Q: Which surface of the heme-binding protein from Enterococcus casseliflavus does this 67-residue minibinder cover? Here are the two chains.
Target: MRLVIAIDQYVKRNYPKPVGIKVVHQGLPIIRFLMAGRKESPWLERKERTVLESGHSSLYVYAQKDRDIQFAKWAQDERYAICGGGFPIIEDRKVTGAICVSGLAHLEDHKVITEVLKQMI
Starting binder: MFDDDDDEEEIRKILARLARRNIKFSFLVDYDGGRYLFLFDGALYIFSSAKSFLRFLQEIEDEDDDD

This is the structural model for those sequences.
């Protein structure tokens, strides 16, 4: 809850566009939140899948797609997102969740997550 | 159980070494949840004990010893 509020406030302060936010933890969707004006899209779930199946941020997968055959295949698969905005939660060496943001340029979607986490930690 | 203080001391030493090497991280002890949060290298790591966190940090340092 506090994370989603922090992302909402950060985006309102720093960007002219709304985003969608999704947090998944231990197989459960904790929250799926669209800021006012954000349209429904599959990008939150595509980023979630990419994070949970790779164990990496979706930006990492984007950066490694030319060096990993599986990531290259995902670039052609609409169930995945080879772009920033998905961020892993790893508990005791296992990916157990994801923090996803969608609606900005993909590097900014990623930056929103990392900047808010830095402020909260 | 009685070793948590020793493990936490070693954790602090490793984190200080990482910081001196200009390695970027954020670290928080969540006393209410009994967890260690570590924001590092594009992920949010959560450890349920000082021992598991210490082992992870030791592995990071061992991997960084490559020439």
């Amino acid at each position: 809850m506090r994370l989603v509020i922090a992302i909402d406030q950060y985006v309102k302060r720093n960007y002219p566009k709304p985003v969608g936010i999704k947090v998944v933890h231990q197989g459960l969707p904790i929250i799926r939140f669209l800021m006012a004006g954000r349209k429904e899209s599959p990008w939150l779930e595509r980023k979630e899948r990419t994070v949970l199946e790779s164990g990496h941020s979706s930006l990492y997968v984007y950066a490694q797609k030319d060096r990993d055959i599986q990531f290259a295949k995902w670039a052609q698969d609409e169930r995945y997102a080879i772009c920033g905005g998905g961020f892993p939660i790893i508990e005791d060496r296992k990916v157990t969740g994801a923090i996803c943001v969608s609606g900005l340029a993909h590097l900014e979607d990623h930056k929103v997550i990392t900047e808010v986490l830095k402020q909260m930690i | 159980m009685f070793d948590d203080d020793d493990d936490e001391e070693e954790i602090r030493k490793i984190l200080a070494r990482l910081a001196r090497r200009n390695i970027k991280f954020s670290f928080l002890v969540d006393y209410d949840g009994g967890r260690y949060l570590f924001l590092f290298d594009g992920a949010l790591y959560i450890f349920s004990s000082a021992k598991s966190f210490l082992r992870f940090l030791q592995e990071i340092e061992d991997e960084d010893d490559d020439d």

A: It covers a strand, Phe87 to Glu91, the loop residues Asp92 and Arg93 just after it, and one face of a helix that includes Leu117 and Lys118, with Ile121 at the chain's end. The binder's third strand runs along the target strand: Leu44 and Ile46 pair with it through backbone hydrogen bonds, while Ala43, Tyr45 and Ile46 lay side chains on Ile90 or its neighbors. Leu39 covers Phe87, Leu117 and Lys118, and Ser26 rests on Ile121. At the other end, Ser48 and Ser52 hydrogen-bond to Asp92, Glu59 forms a salt bridge with Arg93, and Phe56 lies against Arg93. All of this, including every verdict on binding below, is computed from predicted structures, not measured.

Q: Take that design as the baseline. The first candidate carries Phe25Tyr, in a loop, and Glu61Asp, in the second helix. Is the effect on affinity positive, negative, or null?

A: Null, by the predictions. Neither position has a steady contact with the target before or after. Both substitutions are also mild: tyrosine keeps phenylalanine's ring and adds a hydroxyl, and aspartate keeps glutamate's charge. With no partner across the interface, they probably have little to change. The baseline stays as it is.

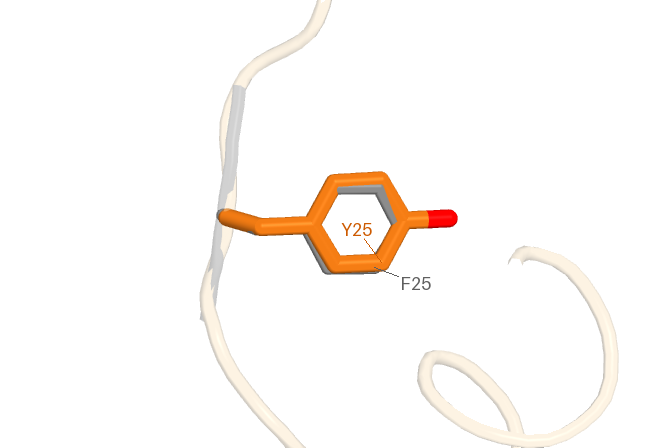
Phe25Tyr in close-up, with the old side chain in gray and the new one in orange; no target residue is near enough to be drawn. In every panel, a dashed line is a polar contact in that particular model; the text counts only contacts that most of the models share.

Q: The next candidate has one substitution, Phe56Tyr, on the second helix. Would you expect it to help this binder engage the target?

A: No, predicted engagement seems unaffected. Phe56 lies against the target's Arg93, and Tyr56 does the same. An aromatic ring can sit well beside a positively charged arginine, and both residues supply one, which may be why the added hydroxyl makes no visible difference. The baseline is unchanged.

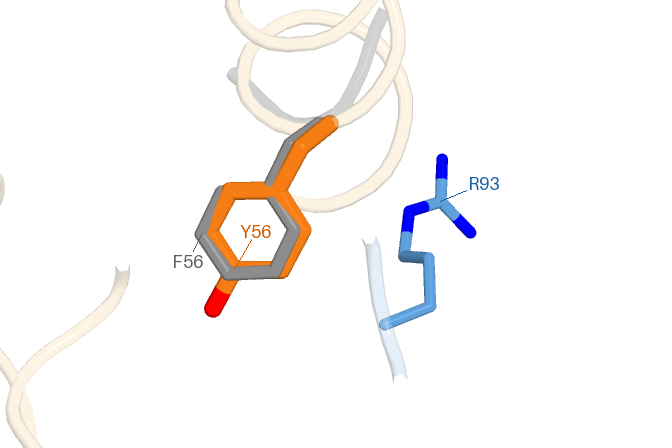
Phe56Tyr beside the target's Arg93.

Q: What does pairing Leu44Lys, on the third strand, with Glu59Gly, on the second helix, do to the binder's affinity for the target?

A: It is predicted to lower it, by a large margin. In the baseline, Leu44 shares backbone hydrogen bonds with Pro88 and Ile90, and Glu59 holds Arg93 through a salt bridge. With both changed, the model no longer places the binder reliably, so there are no new contacts to interpret. Glycine has no charge to offer Arg93, a likely part of the loss, but the pair doesn't show how much each substitution contributes. The baseline stands.

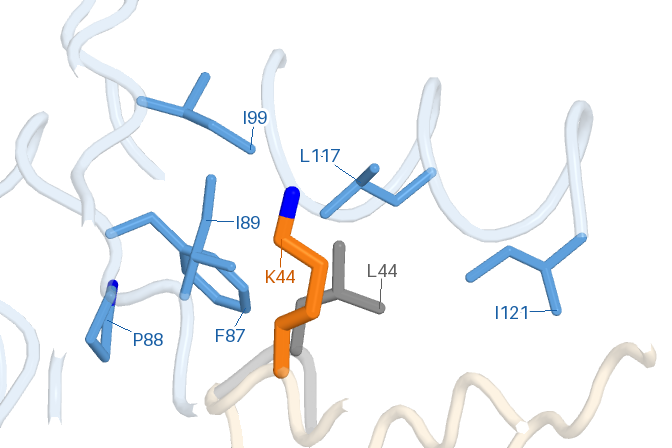
Leu44Lys, with the variant laid onto the earlier design's pose, near the target's Phe87, Pro88, Ile89 and Leu117.

Q: Now three together: Ser26Ala on the first strand, Ile46Leu on the third, and Arg55Gln on the second helix. Is the effect on affinity positive, negative, or null?

A: Negative, by the predictions. Ala26 still rests on Ile121, and Gln55 grazes Arg93 much as Arg55 did. The visible change is at position 46: leucine still covers Ile89 and Glu91 and keeps the backbone bond with Ile90, but the one with Asp92 is gone. Leucine branches at a different point from isoleucine, so it may fit the strand less well. That remains a guess, since three substitutions arrive at once. The candidate is set aside.

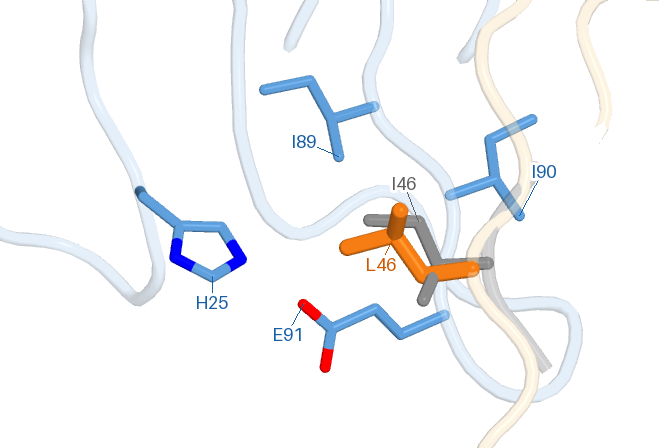
Ile46Leu against the target's Ile89, Ile90 and Glu91.

Q: Two loop positions come next: Lys24Glu and Gly42Asp. Would you expect them to help this binder engage the target?

A: Yes, they are predicted to help. Lys24 has no steady partner, whereas Glu24 forms a salt bridge with the target's Lys118. Gly42 only grazes Ser57, Phe87 and Pro88, whereas Asp42 hydrogen-bonds to His110 and packs against it. Ala43 loses its packing on Ile90 along the way. Replacing a positive charge with a negative one near Lys118 is a plausible source of the gain, though the two substitutions aren't separated. Both are carried forward, and this candidate becomes the baseline.

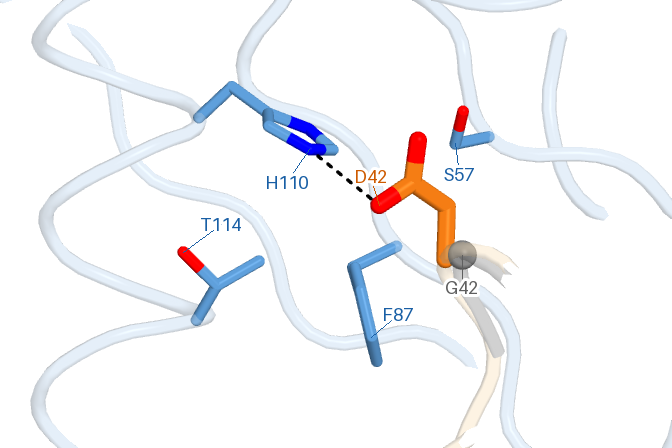
Gly42Asp near the target's Ser57, Phe87, His110 and Thr114.

Q: On that new baseline, what do Met1Gly, Ile14Val and Ser26Asn do to the binder's affinity for the target?

A: Together they are predicted to raise it. Gly1, in the leading loop, and Val14, in the first helix, have no steady target contact, and neither did the residues they replace. Position 26 does change: Ser26 only packs on Ile121, while Asn26 reaches both Lys118 and Ile121 and hydrogen-bonds to the backbone of Ile121. Asparagine is longer than serine and still polar, which probably allows the extra reach. The other two may matter in ways the contacts don't show. All three are kept in the new baseline.

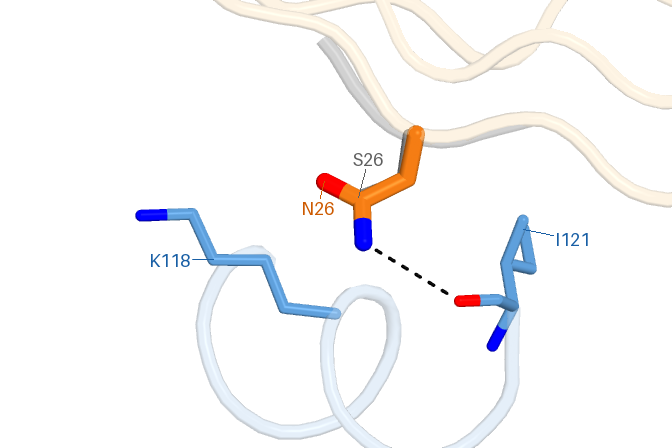
Ser26Asn beside the target's Lys118 and Ile121.

Q: Position 26 again, this time Asn26Leu, together with Phe56Met on the second helix. Is the effect on affinity positive, negative, or null?

A: Negative, and strongly so, by the predictions. Leu26 still packs on Lys118 and Ile121, but the hydrogen bond to the backbone of Ile121 is lost, as leucine's side chain has no polar group to make one. Met56 stays against Arg93, and Leu39 even picks up a contact with Ile121. The lost hydrogen bond is the clearest deficit, though Phe56Met could share the blame. The baseline keeps Asn26 and Phe56.

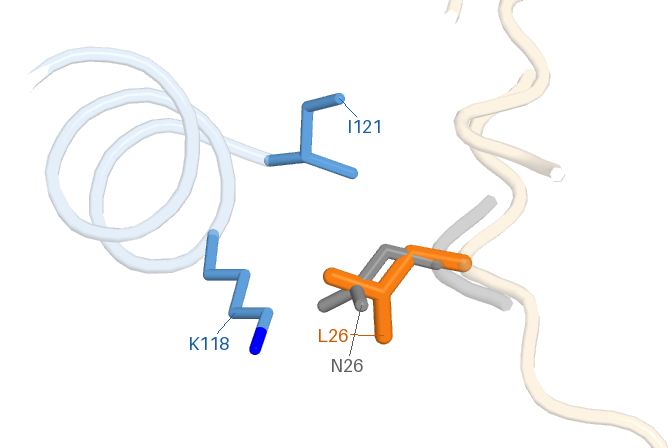
Asn26Leu beside the target's Lys118 and Ile121.

Q: Would you expect Ala43Met on the third strand, with Arg55Lys and Glu59Trp on the second helix, to help this binder engage the target?

A: No, they are predicted to hinder engagement. Met43 packs on Pro88 and Ile90, where Ala43 made only slight contact, and Asp42 gains a contact with Phe87. Lys55 loses the faint touch on Arg93 that Arg55 had. Trp59 lies on Arg93 but can't form the salt bridge Glu59 made, because it carries no negative charge. Around Asp92, Ile46 loses its backbone bond and Ser48 loses both of its hydrogen bonds. More greasy contact evidently doesn't cover these losses, whichever substitution causes them. The baseline remains.

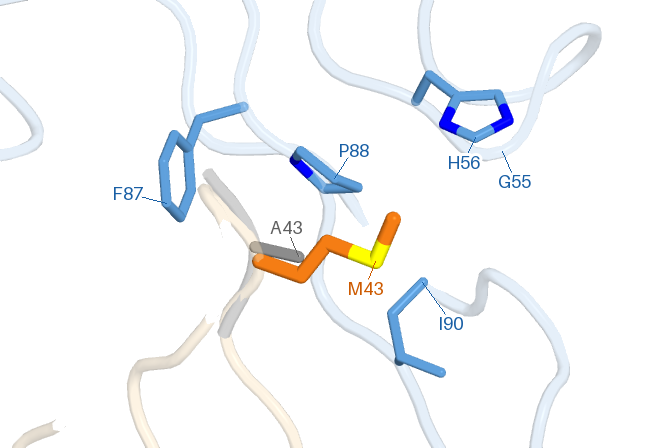
Ala43Met near the target's Phe87, Pro88 and Ile90.

Q: What do Phe27Tyr, on the first strand, and Tyr45Pro, on the third, do to the binder's affinity for the target?

A: They are predicted to lower it sharply. Tyr27 brushes Ile121 just as Phe27 did. Pro45, however, barely meets Ile90, which Tyr45 covers well; proline is smaller and has no aromatic ring to lay there. Changes appear elsewhere too: Asn26 loses its bond to the backbone of Ile121, and Asp42 trades His110 for His56 and Tyr60. The pair can't be split, but Tyr45Pro has the more visible local cost. Neither substitution is kept.

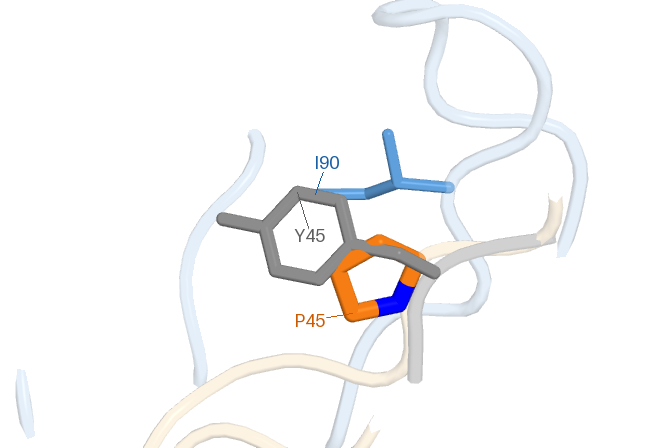
Tyr45Pro beside the target's Ile90.

Q: A single substitution now: Ser52Gly, on the second helix. Is the effect on affinity positive, negative, or null?

A: Positive, by the predictions. Ser52 hydrogen-bonds to Asp92 in the starting design, but in the present baseline it only skims that residue. Gly52 just skims Arg93 instead. Meanwhile Phe47, on the third strand, settles against Asp92. Losing a side chain may leave a little more room here, but the contacts don't really explain the gain, and glycine is usually a poor helix former. Gly52 joins the baseline.

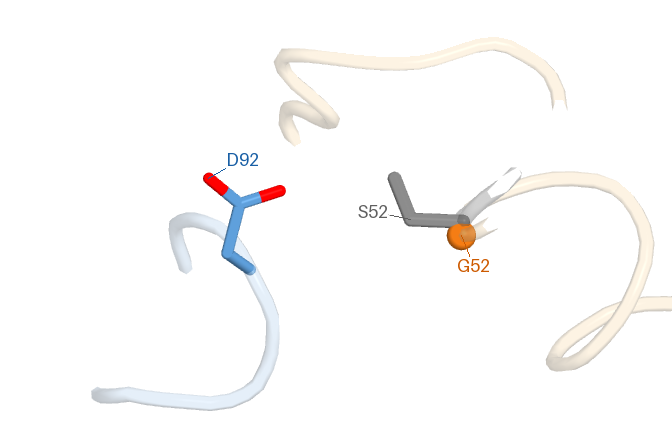
Ser52Gly near the target's Asp92.

Q: Would you expect Phe2Leu and Asn22Gly, both in loops, to help this binder engage the target?

A: No, predicted engagement seems unaffected. Neither position has a steady target contact, with the old residue or the new one. Leucine keeps position 2 hydrophobic, and glycine removes a side chain that wasn't meeting the target, so a flat result is unsurprising. The baseline doesn't change.

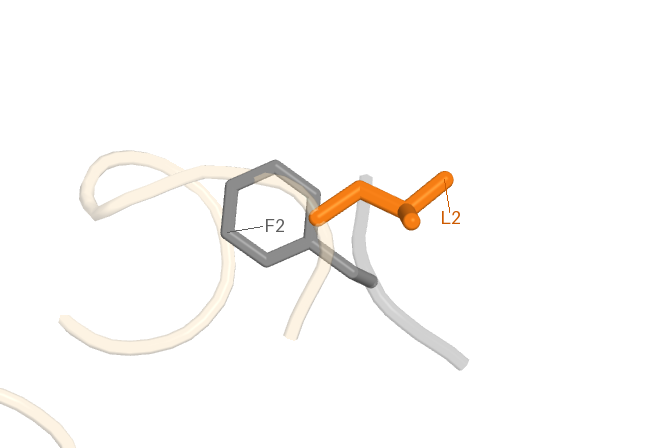
Phe2Leu, with the old binder laid onto the new pose; no target residue is near enough to be drawn.

Q: What do two phenylalanines, Leu39Phe on the second strand and Ile46Phe on the third, do to the binder's affinity for the target?

A: They are predicted to lower it by a large margin, despite added contact. Phe39 keeps Phe87, Leu117 and Lys118 and also reaches Thr114 and Ile121. Phe46 keeps every contact Ile46 had, including the backbone bonds. But Asn26 no longer packs on Lys118, and Phe47 leaves Asp92. The larger rings may crowd their neighbors, an inference that can't be assigned to one position. The baseline holds.

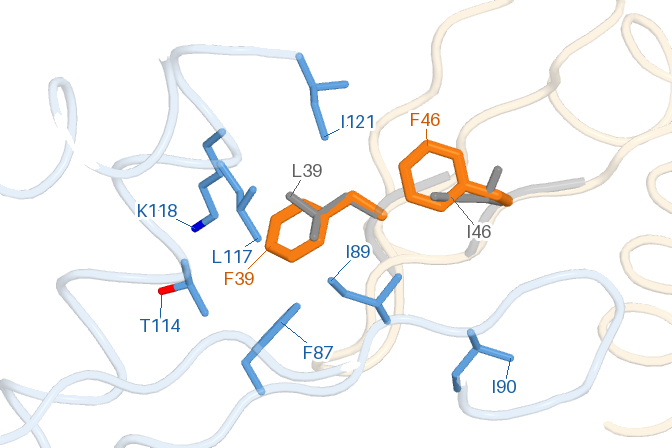
Leu39Phe and Ile46Phe among the target's Phe87, Ile89, Ile90, Leu117 and Lys118.

Q: Asn26Leu returns, this time with Ile46Gln. Is the effect on affinity positive, negative, or null?

A: Negative, again by a wide margin in the predictions. Leu26 loses the hydrogen bond to the backbone of Ile121, as before. Gln46 keeps its backbone bonds with Ile90 and Asp92 and its contact with Glu91, but no longer packs on Ile89; a polar side chain is probably a poorer match for that hydrophobic residue. The Glu24 salt bridge with Lys118 also disappears, while Leu39 gains Ile121. The two substitutions can't be weighed separately, and neither enters the baseline.

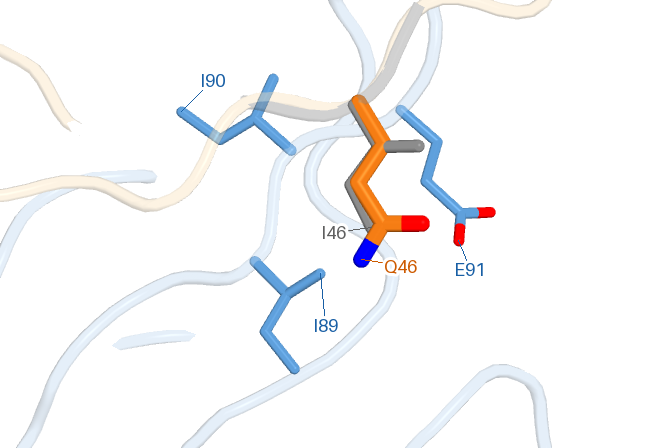
Ile46Gln beside the target's Ile89, Ile90 and Glu91.

Q: Would you expect Leu44Phe and Ile46His, on the third strand, with Phe56Ala on the second helix, to help this binder engage the target?

A: No, they are predicted to hinder engagement severely. The baseline has Leu44 and Ile46 paired with the target strand and Phe56 against Arg93. With all three replaced, the predicted placement can't be trusted, so individual contacts say nothing. Alanine is too small to cover Arg93 as a ring does, which may contribute, but three simultaneous changes leave the cause open. The baseline is retained.

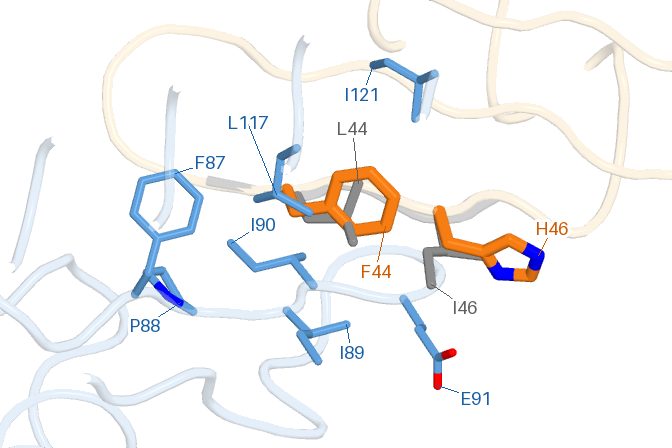
Leu44Phe and Ile46His near the target's Phe87, Pro88, Ile89, Ile90 and Glu91.

Q: What do Asn26Trp and Phe27Asn, on the first strand, and Leu44Asn, on the third, do to the binder's affinity for the target?

A: They are predicted to lower it greatly. Trp26 packs on Lys118 only, giving up Ile121 and the hydrogen bond to its backbone. Asn27 brushes Ile121 as Phe27 did. Asn44 keeps the backbone bonds with Pro88 and Ile90 and adds contact with Phe87. The salt bridge from Glu24 to Lys118 is lost. Tryptophan is much bulkier than asparagine, so it may disturb this corner, though the trio hides each share. The baseline stays put.

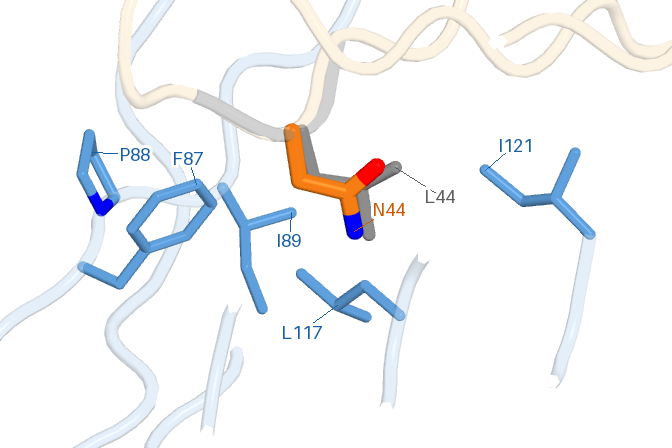
Leu44Asn near the target's Phe87, Pro88, Ile89 and Leu117.

Q: Phe2Leu reappears, now with Leu37Tyr on the second strand. Is the effect on affinity positive, negative, or null?

A: Null, by the predictions. Position 2 still has no steady target contact. Leu37 only brushes Ile121, and so does Tyr37, even with its larger, more polar side chain. A position this marginal probably has little influence on binding. Neither substitution is adopted.

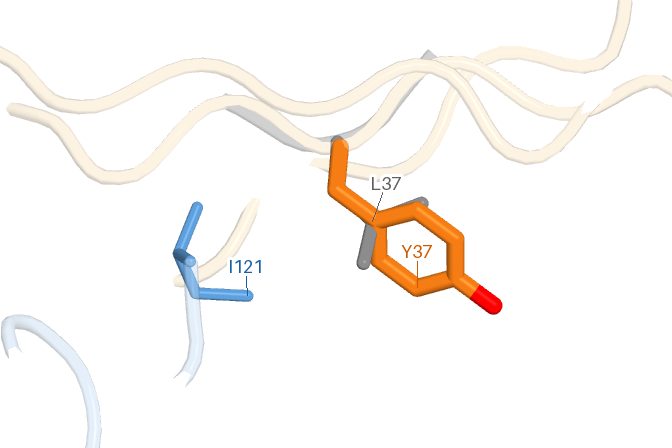
Leu37Tyr near the target's Ile121.

Q: Would you expect Phe47Lys on the third strand, Ser48Asp in the loop after it, and Glu59Asp on the second helix to help this binder engage the target?

A: No, they are predicted to hinder engagement badly. Lys47 only grazes Asp92 and Arg93, where Phe47 packed on Asp92. Asp48 has no steady contact, so both of Ser48's hydrogen bonds to Asp92 are gone; two negative charges facing each other is a likely reason. Asp59 does keep the salt bridge with Arg93. Ala43 regains Ile90, but Asn26, Ile46 and Phe56 each lose a contact. The blame can't be divided, and the baseline is left alone.

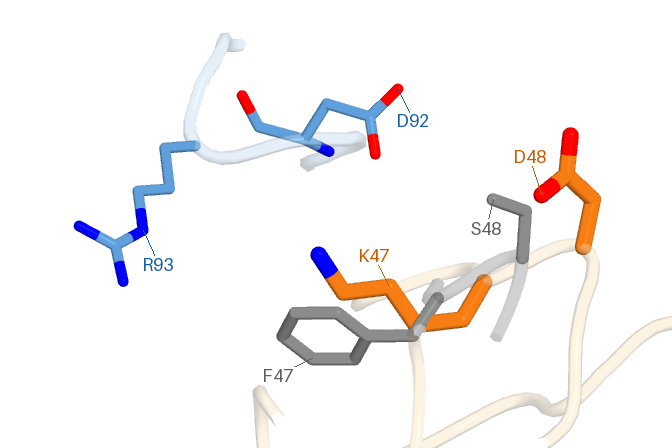
Phe47Lys and Ser48Asp near the target's Asp92 and Arg93.

Q: What does Phe27Ala alone, on the first strand, do to the binder's affinity for the target?

A: Nothing meaningful; predicted affinity holds steady. Phe27 only brushes Ile121, and Ala27 does too, despite being far smaller. Asn26 loses its packing on Lys118, yet the overall result barely moves. The large ring is apparently not needed for binding here. Phe27 remains in the baseline.

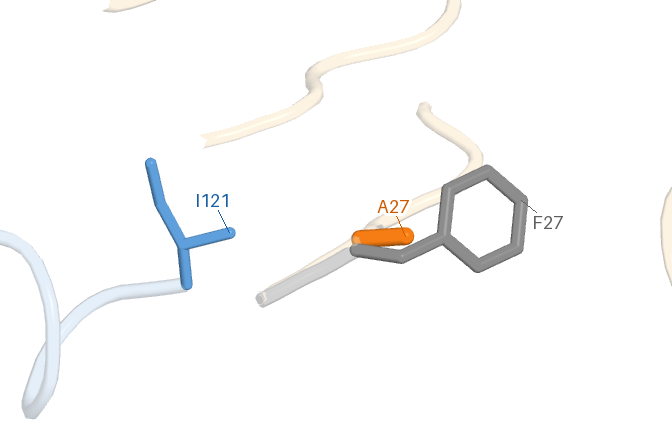
Phe27Ala near the target's Ile121.

Q: So which design ends up best, and what does it contain?

A: The best is the baseline that gained Ser52Gly. It carries Met1Gly, Ile14Val, Lys24Glu, Ser26Asn, Gly42Asp and Ser52Gly, and it is predicted to be far better than the start, with a confidently modelled interface.
Best design: GFDDDDDEEEIRKVLARLARRNIEFNFLVDYDGGRYLFLFDDALYIFSSAKGFLRFLQEIEDEDDDD

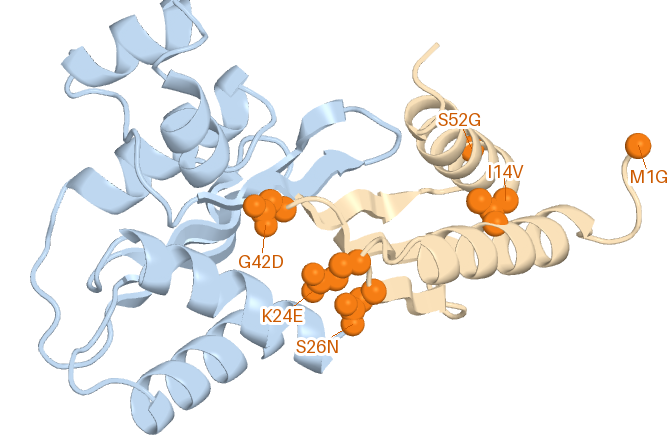
The whole final complex, with the target in pale blue, the binder in pale orange, and the side chains that differ from the start as orange spheres.

Q: What does this target want from a binder?

A: The predictions favor a strand laid along Phe87 to Asp92, with polar and charged contacts at both ends. On that strand, they favor keeping Leu44, Tyr45 and Ile46. Every replacement tried at these positions sits in a weaker candidate, though always alongside other changes, and some keep their backbone bonds and still do poorly. Leu39 suits the hydrophobic patch of Phe87 and Leu117; the one larger ring tried there, also in company, doesn't pay off.

Near Lys118 and Ile121, a negative side chain at position 24 and asparagine at 26 look best. Alanine, leucine and tryptophan at 26 all appear in weaker candidates. Aspartate at 42 gives His110 a polar partner. At the far end, Asp92 favors a small hydrogen-bonding serine at 48, and an added negative charge there is best avoided. Arg93 favors an aromatic ring at 56, either phenylalanine or tyrosine, and glutamate at 59. Aspartate at 59 preserves the salt bridge, but its own effect is unresolved.

Glycine at 52 is the only gain seen from a single substitution, and its cause is unclear. Positions 2, 22, 25, 37 and 61 tolerate the changes tried, as 27 does alanine, so they offer freedom rather than binding. The broader lesson is that extra contact alone is a poor guide: several candidates gain some and are still predicted to bind less well.